Designing a minibinder against bacterial GTP cyclohydrolase 1

This site on GTP cyclohydrolase 1 posed a problem of mixed chemistry. Methionines, leucines and aromatic rings lay beside loops rich in charged residues and glycine, so a binder had to cover greasy surface while accommodating charges and exposed backbone.

The target sequence was: MSKQEQIEQTIYQLLELLGEDPNREGLLDTPKRVAKMYLEMFNGLEEDPKDQFTAVFSEGHEEVVLVKDIPFHSMCEHHLVPFYGIAHVAYIPSKGRVTGLSKLARAVEVASRRPQLQERLTHQVAHALQDALEPEGVFVMVEAEHMCMSMRGIRKPGSKTVTTVALGKYKEDAILRRELLSMIHNK

The starting binder, 66 residues forming three helices, was: GRLSPDEAVELINEVVDELEKTRGLTEEQADILRAIYAAMWTYYHYVPGRTREWEDFIDQLLEEAR

Predicted starting complex, target first:
Amino acid sequence: MSKQEQIEQTIYQLLELLGEDPNREGLLDTPKRVAKMYLEMFNGLEEDPKDQFTAVFSEGHEEVVLVKDIPFHSMCEHHLVPFYGIAHVAYIPSKGRVTGLSKLARAVEVASRRPQLQERLTHQVAHALQDALEPEGVFVMVEAEHMCMSMRGIRKPGSKTVTTVALGKYKEDAILRRELLSMIHNK
Amino acid sequence: GRLSPDEAVELINEVVDELEKTRGLTEEQADILRAIYAAMWTYYHYVPGRTREWEDFIDQLLEEAR
């Protein structure tokens, strides 16, 4: 029996145990849908965000590289309730070493497709970039809404949690970091 | 066009609140269902072409819960 089929059977049983009828019309396909969804939402578990930087070029470029407004979604490991939002990823190349811009977004995706904490996601992306390119500085910011804050107890819609990690020059130089924040908030 | 996160949460809560009334779910059972339906909304929101599927699904669940 395939992994997907085993998960389907588990979701079927979960629905029964939760007091639902998995044979009712609205739920007939739900075990299959949920199994496919979880396999996709957790497909980053077998990958390392660092390994996404497969193309590194020496371009002579030493100015900041910033990819901002990277959309992401992930699952809070406490209750498997989603959190989602945007990530901003920046680095200062060392010795002209740069990577493809899509690889920054891919690293965020790999790190987000697993049970997570927002703080850990931010940390893992920053350190993956640090380890892969050895840049002069790294800055990662994640802004997210957590659905558990919207669904449990008193609702607080629209609230956002912000986490940052700064490494190297961005950790050491507050003026440089402030200039980067201005670039992120521009527009 | 698609539901905002706030609108999705309201529909999820409406479905699960109705199930609590009609099927006697515990608060813990209801929270697990909310998490599953929220994950589905998030997945379908970020996968192109599938947002309508979630809306049809949740509408069916609400209708059947009543």
């Amino acid at each position: 029996m395939s992994k997907q089929e085993q998960i389907e059977q588990t979701i079927y049983q979960l629905l029964e145990l939760l007091g639902e009828d998995p044979n009712r019309e609205g739920l007939l396909d739900t075990p299959k849908r949920v199994a496919k969804m979880y396999l996709e939402m957790f497909n980053g578990l077998e990958e390392d965000p660092k390994d996404q930087f497969t193309a590194v070029f020496s371009e002579g470029h030493e100015e900041v590289v910033l990819v901002k407004d990277i959309p992401f979604h992930s699952m809070c490991e406490h209750h498997l309730v989603p959190f989602y939002g945007i990530a901003h990823v920046a680095y200062i190349p060392s010795k002209g070493r740069v990577t493809g811009l899509s690889k920054l977004a891919r690293a965020v995706e790999v790190a987000s497709r697993r049970p997570q904490l927002q703080e850990r996601l931010t940390h893992q992306v920053a350190h993956a970039l640090q380890d892969a390119l050895e840049p002069e500085g790294v800055f990662v910011m994640v802004e997210a809404e957590h659905m558990c804050m919207s669904m449990r107890g008193i609702r607080k819609p629209g609230s956002k949690t912000v986490t940052t990690v700064a490494l190297g020059k961005y950790k050491e130089d507050a003026i440089l970091r402030r200039e980067l924040l201005s670039m992120i908030h521009n527009k | 066009g698609r539901l905002s996160p706030d609108e999705a949460v309201e529909l999820i809560n409406e479905v699960v609140d109705e199930l609590e009334k009609t099927r006697g779910l515990t608060e813990e059972q209801a929270d697990i269902l909310r998490a599953i339906y929220a994950a589905m909304w998030t997945y379908y929101h970020y996968v192109p072409g599938r947002t309508r599927e979630w809306e049809d699904f949740i509408d069916q669940l609400l209708e059947e819960a009543r």

All structures and binding outcomes described here came from computation, not from measurement. Each candidate was compared with its parent, the best design up to that point, and all mutations were in the binder.

The first candidate combined R to F at position 23 with A to D at position 35, and it ranked lower than the parent. Binder R23, in helix 1, had formed a salt bridge with target E20, while binder A35, in helix 2, had grazed target H79 through P82. The mutant could not be placed reliably on the target. Losing the salt bridge or pushing a carboxylate toward a largely nonpolar patch could each have been responsible.

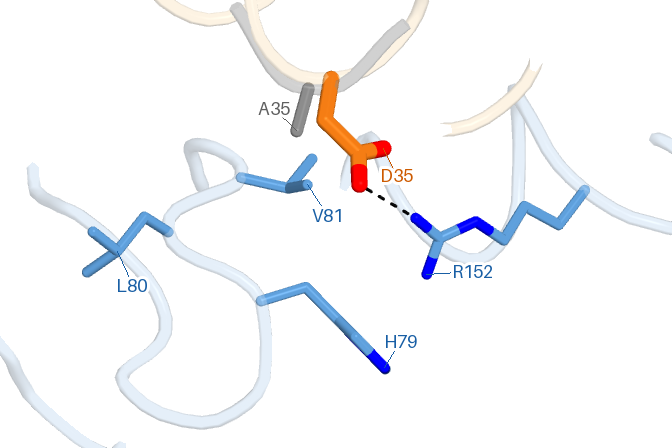
A to D at binder position 35 is shown near target H79, L80, V81 and R152, with the old side chain gray, the new one orange and target residues blue. These views use one predicted model apiece and draw its polar contacts as dashes; only those that persist from model to model count as bonds in the text.

Pairing L to I at position 33 with L to V at position 61 underperformed in silico. Binder L33 had rested against target L18, and binder L61 against target G26 and L27. Both replacements branch close to the backbone and suit helices less well than leucine, which may have mattered, but there was no dependable model of the complex to check.

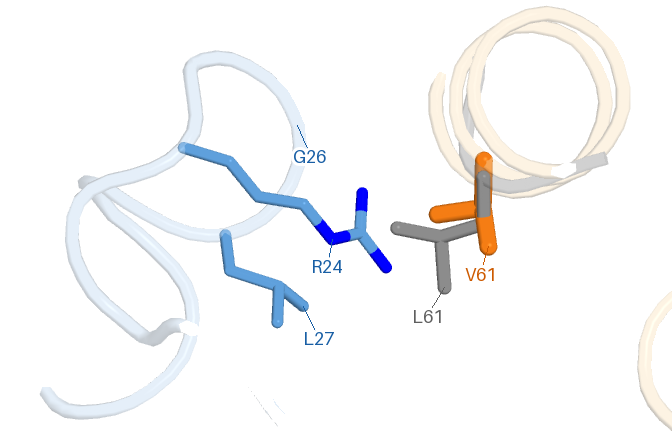
L to V at binder position 61, with target R24, G26 and L27.

With F to W at position 57, the binder was predicted to bind more tightly. The phenylalanine, in helix 3, had lain against target L27 and T30. Tryptophan kept the packing with T30 and added hydrogen bonds to that residue and to the backbone of target G26. Its indole offers a polar NH on a broad ring, which probably suited this partly polar spot. This candidate became the parent.

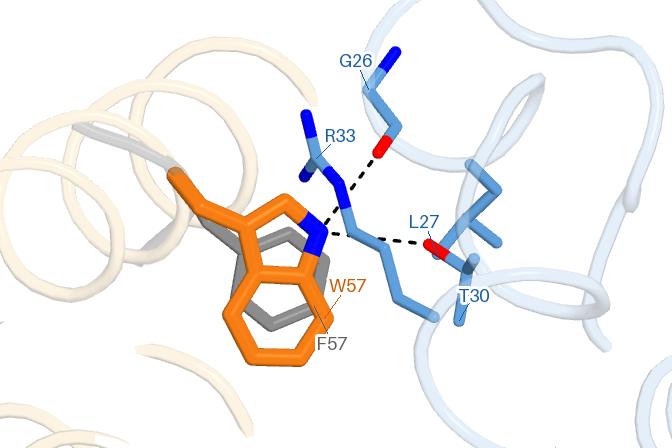
F to W at binder position 57, with target G26, L27, T30 and R33.

Changing W to Y at position 57 lowered the ranking. The tryptophan that had bonded to target G26 and T30 was gone, and no trustworthy binding geometry emerged. Tyrosine is also an aromatic hydrogen bond donor, so the shape of the ring and the placement of the donor presumably mattered.

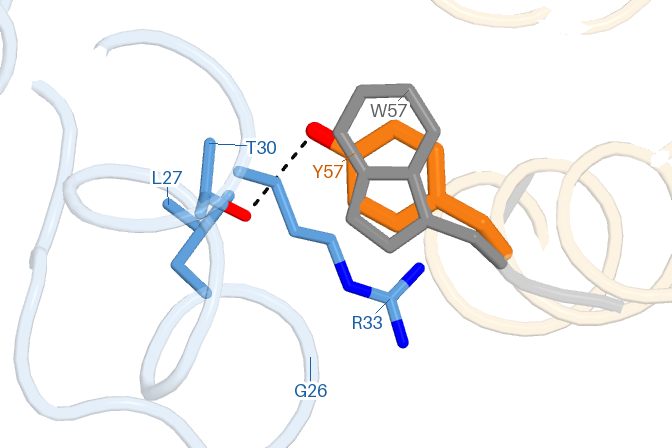
W to Y at binder position 57, with target G26, L27, T30 and R33.

A candidate with R to Q at position 23 was predicted to bind more weakly. The arginine had paired with target E20, although it also sat near the like charge of target R24. Glutamine removed both interactions and only brushed target G19, suggesting that the salt bridge was worth more than the repulsion cost.

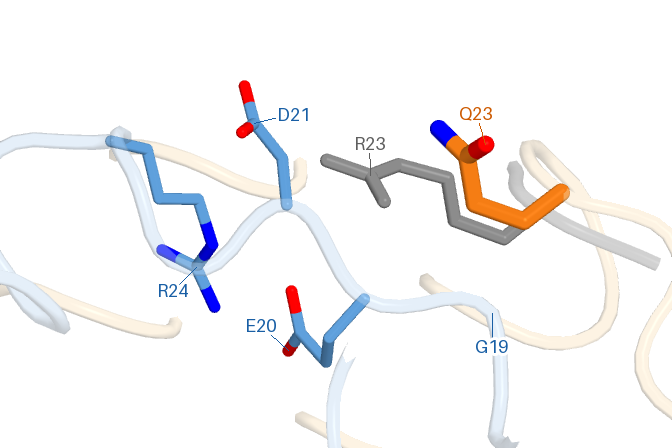
R to Q at binder position 23, with target G19, E20, D21 and R24.

The mutation E to R at position 20 left the ranking about where it was. Neither side chain at this helix 1 position held a steady contact with the target, which may explain why even a charge reversal counted for little. The parent was kept.

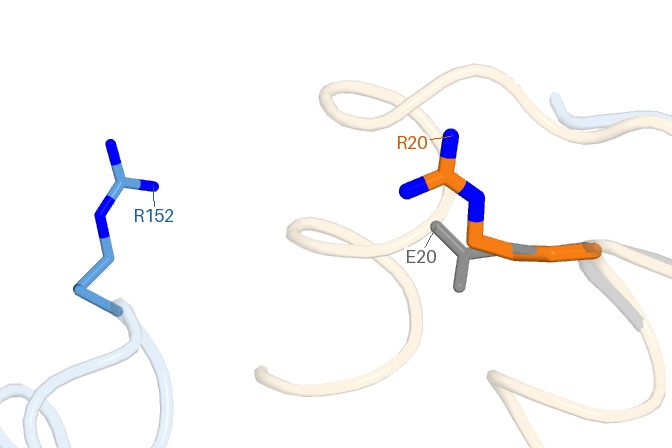
E to R at binder position 20, with target R152.

Next, T to M at position 42 outperformed the parent in silico. The threonine, in helix 2, had touched target H73 and P82. Methionine retained both and also reached target S74 and Y84, so its long, flexible side chain seemed to cover these strands more fully. Nearby, target M147 traded its contact with binder A38 for one with binder V9. The mutation was carried forward.

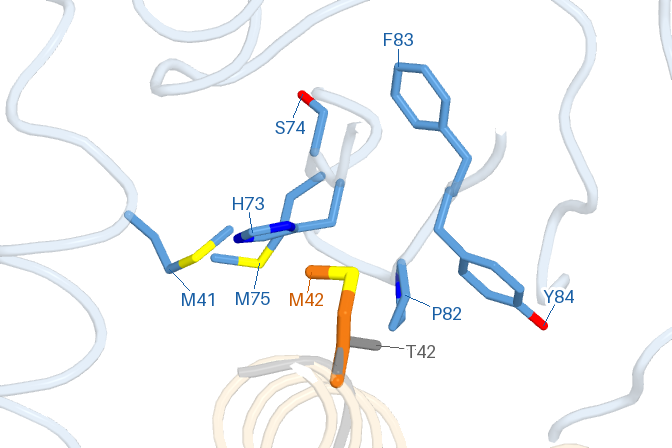
T to M at binder position 42, with target M41, H73, S74, M75, P82, F83 and Y84.

Together, R to L at position 23 and I to M at position 36 ranked about level with the parent. The leucine lay against target G19 and E20 without a salt bridge, and binder Q29 lost its hydrogen bond to the backbone of target L17. The methionine settled against target V34, which isoleucine had hardly reached. A gain at one position may have offset a loss at the other, but neither mutation was tested alone, and neither was kept.

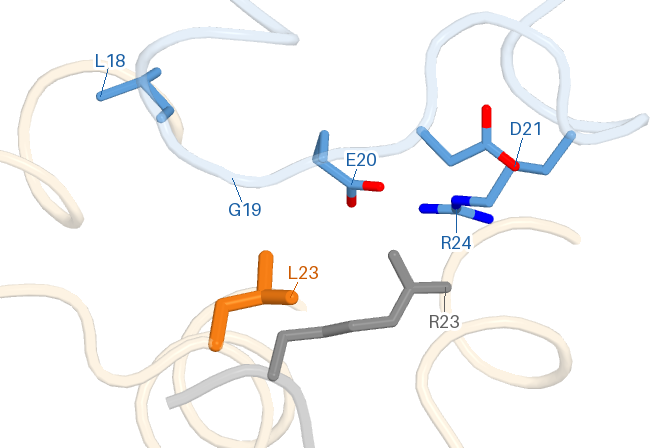
R to L at binder position 23, with target L18, G19, E20, D21 and R24.

On its own, R to M at position 23 ranked lower. Methionine made contact with target G19 and E20 but could not pair with the carboxylate as arginine had. The hydrogen bond from binder Q29 to target L17 disappeared again. Nonpolar contact apparently did not make up for these polar interactions.

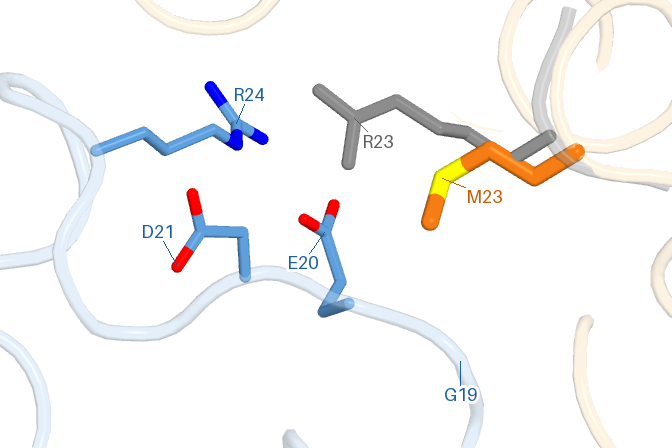
R to M at binder position 23, with target G19, E20, D21 and R24.

The candidate carrying P to V at position 5 and A to G at position 39 was predicted to bind more weakly. Valine kept the proline's contact with target Y84 and reached target M147 in place of K156. Glycine gave up most of the alanine's packing against target M37 and M75, and binder M42 and Y43 each lost a contact. Removing a well-seated methyl group and loosening helix 2 was a plausible cause, though the valine could not be excluded.

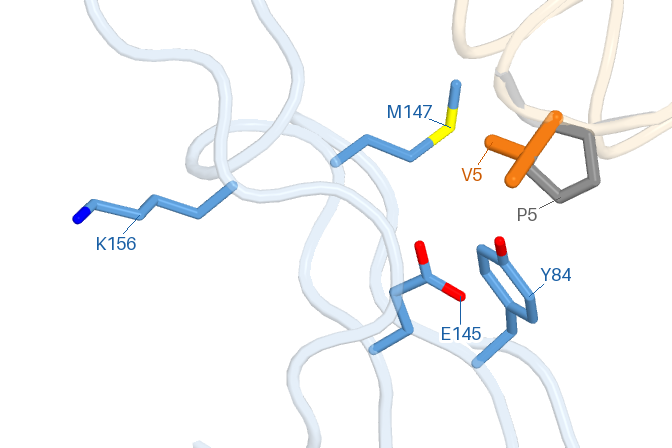
P to V at binder position 5, with target Y84, E145, M147 and K156.

Mutating M to E at position 40 gave a candidate that underperformed in silico. The methionine had stretched along a target helix, across R33, V34 and M37. Glutamate still touched the latter two and gained a hydrogen bond to the backbone of target V34, but formed no salt bridge with target R33. The cost of taking a charge out of water and setting it against nonpolar side chains probably outweighed the new bond.

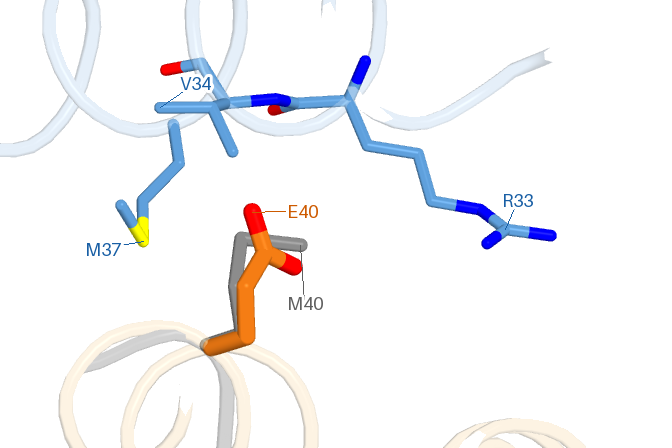
M to E at binder position 40, with target R33, V34 and M37.

A candidate with R to M at position 34 ranked higher. In the parent, this helix 2 arginine had leaned on target G153 and I154 with no acidic partner on the target. Methionine packed against target M151 instead, and an uncharged chain was likely a better match for that greasy residue, in a loop already carrying positive charge. This became the new parent.

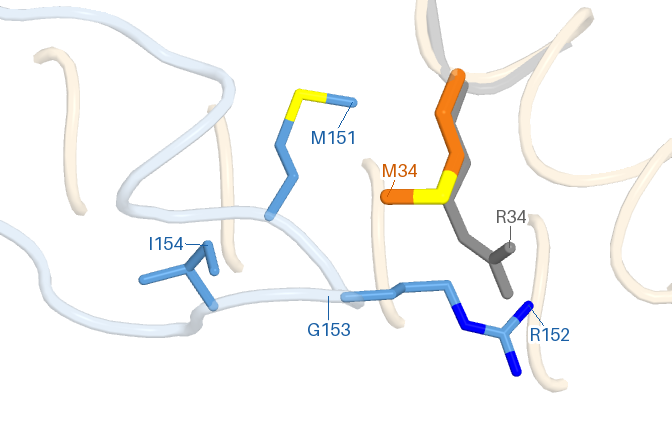
R to M at binder position 34, with target M151, R152, G153 and I154.

Weaker binding was predicted for M to L at position 40. Leucine touched the same target residues as methionine, R33, V34 and M37, although binder I36 lost its contact with target V34. The contacts did little to explain the result, but a branched side chain may have fitted this helical surface less comfortably.

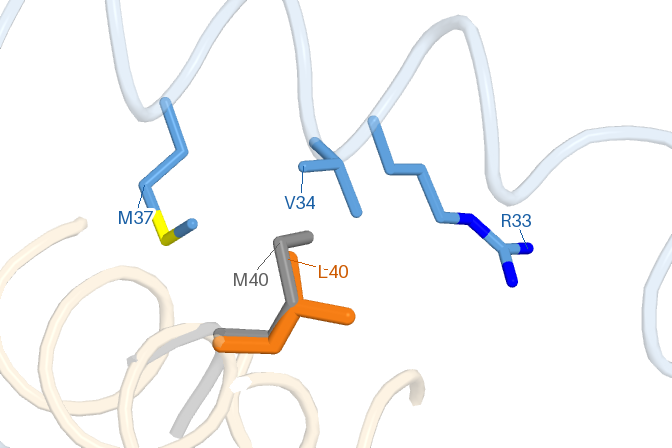
M to L at binder position 40, with target R33, V34 and M37.

The mutation R to I at position 23 ranked below the parent. Isoleucine replaced the salt bridge with simple packing against target G19 and E20. As with glutamine and methionine, the missing positive charge was the simplest explanation.

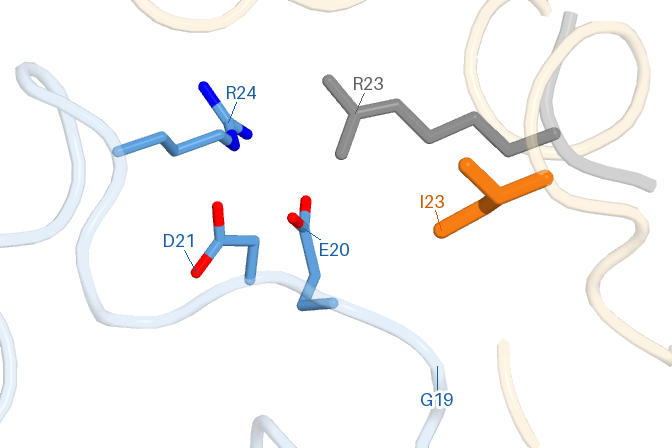
R to I at binder position 23, with target G19, E20, D21 and R24.

Changing D to E at position 17 made no clear difference to predicted binding. The aspartate, in helix 1, had formed a salt bridge with target R152, whereas the longer glutamate found no lasting partner. That ion pair seemed to contribute little, a reminder that salt bridges differ in value. The parent stayed in place.

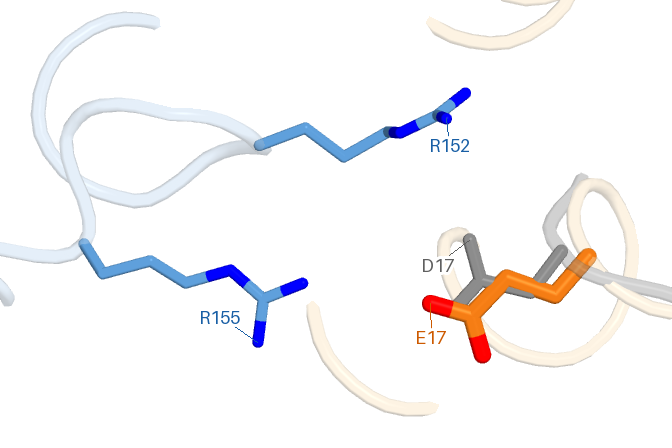
D to E at binder position 17, with target R152 and R155.

Combining L to I at position 25 with I to G at position 32 outperformed the parent in silico. In the binder loop after helix 1, the new isoleucine sat against target G19, which leucine had only skimmed. Glycine at position 32 surrendered most of the packing with target L18, and binder I36 lost touch with target V34. These contacts did not readily explain the gain, and neither mutation could be credited alone. Both were kept.

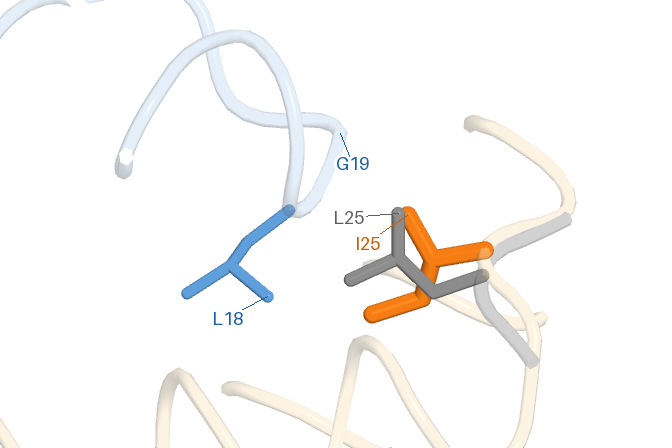
L to I at binder position 25, with target L18 and G19.

That candidate was the best overall and ranked far higher than the starting design. It carried L to I at position 25, I to G at position 32, R to M at position 34, T to M at position 42 and F to W at position 57.

Its sequence was: GRLSPDEAVELINEVVDELEKTRGITEEQADGLMAIYAAMWMYYHYVPGRTREWEDWIDQLLEEAR

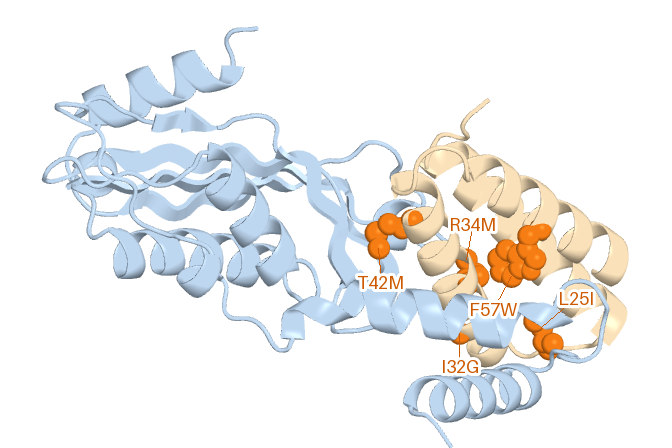
The final complex, with the target pale blue, the binder pale orange and side chains that differ from the start as orange spheres.

For this target, the predictions favored a binder whose helix 2 presented flexible, nonpolar side chains: M34 against target M151, M40 along target R33, V34 and M37, and M42 across the strands bearing target H73 and P82. Binder W41, Y43 and Y46 added aromatic contacts but were never varied. At the polar part of the site, the predictions favored tryptophan at position 57, hydrogen bonded to target G26 and T30, and arginine at position 23, paired with target E20. Binder I25 and G32 were supported only as a pair, while positions 17 and 20 tolerated the mutations tried.

The models argued against an uncharged residue as a lone change at position 23, glutamate or leucine at 40, and tyrosine at 57. With less certainty, because they came in double mutants, they also disfavored aspartate at 35, glycine at 39, and beta-branched residues at 5, 33 and 61.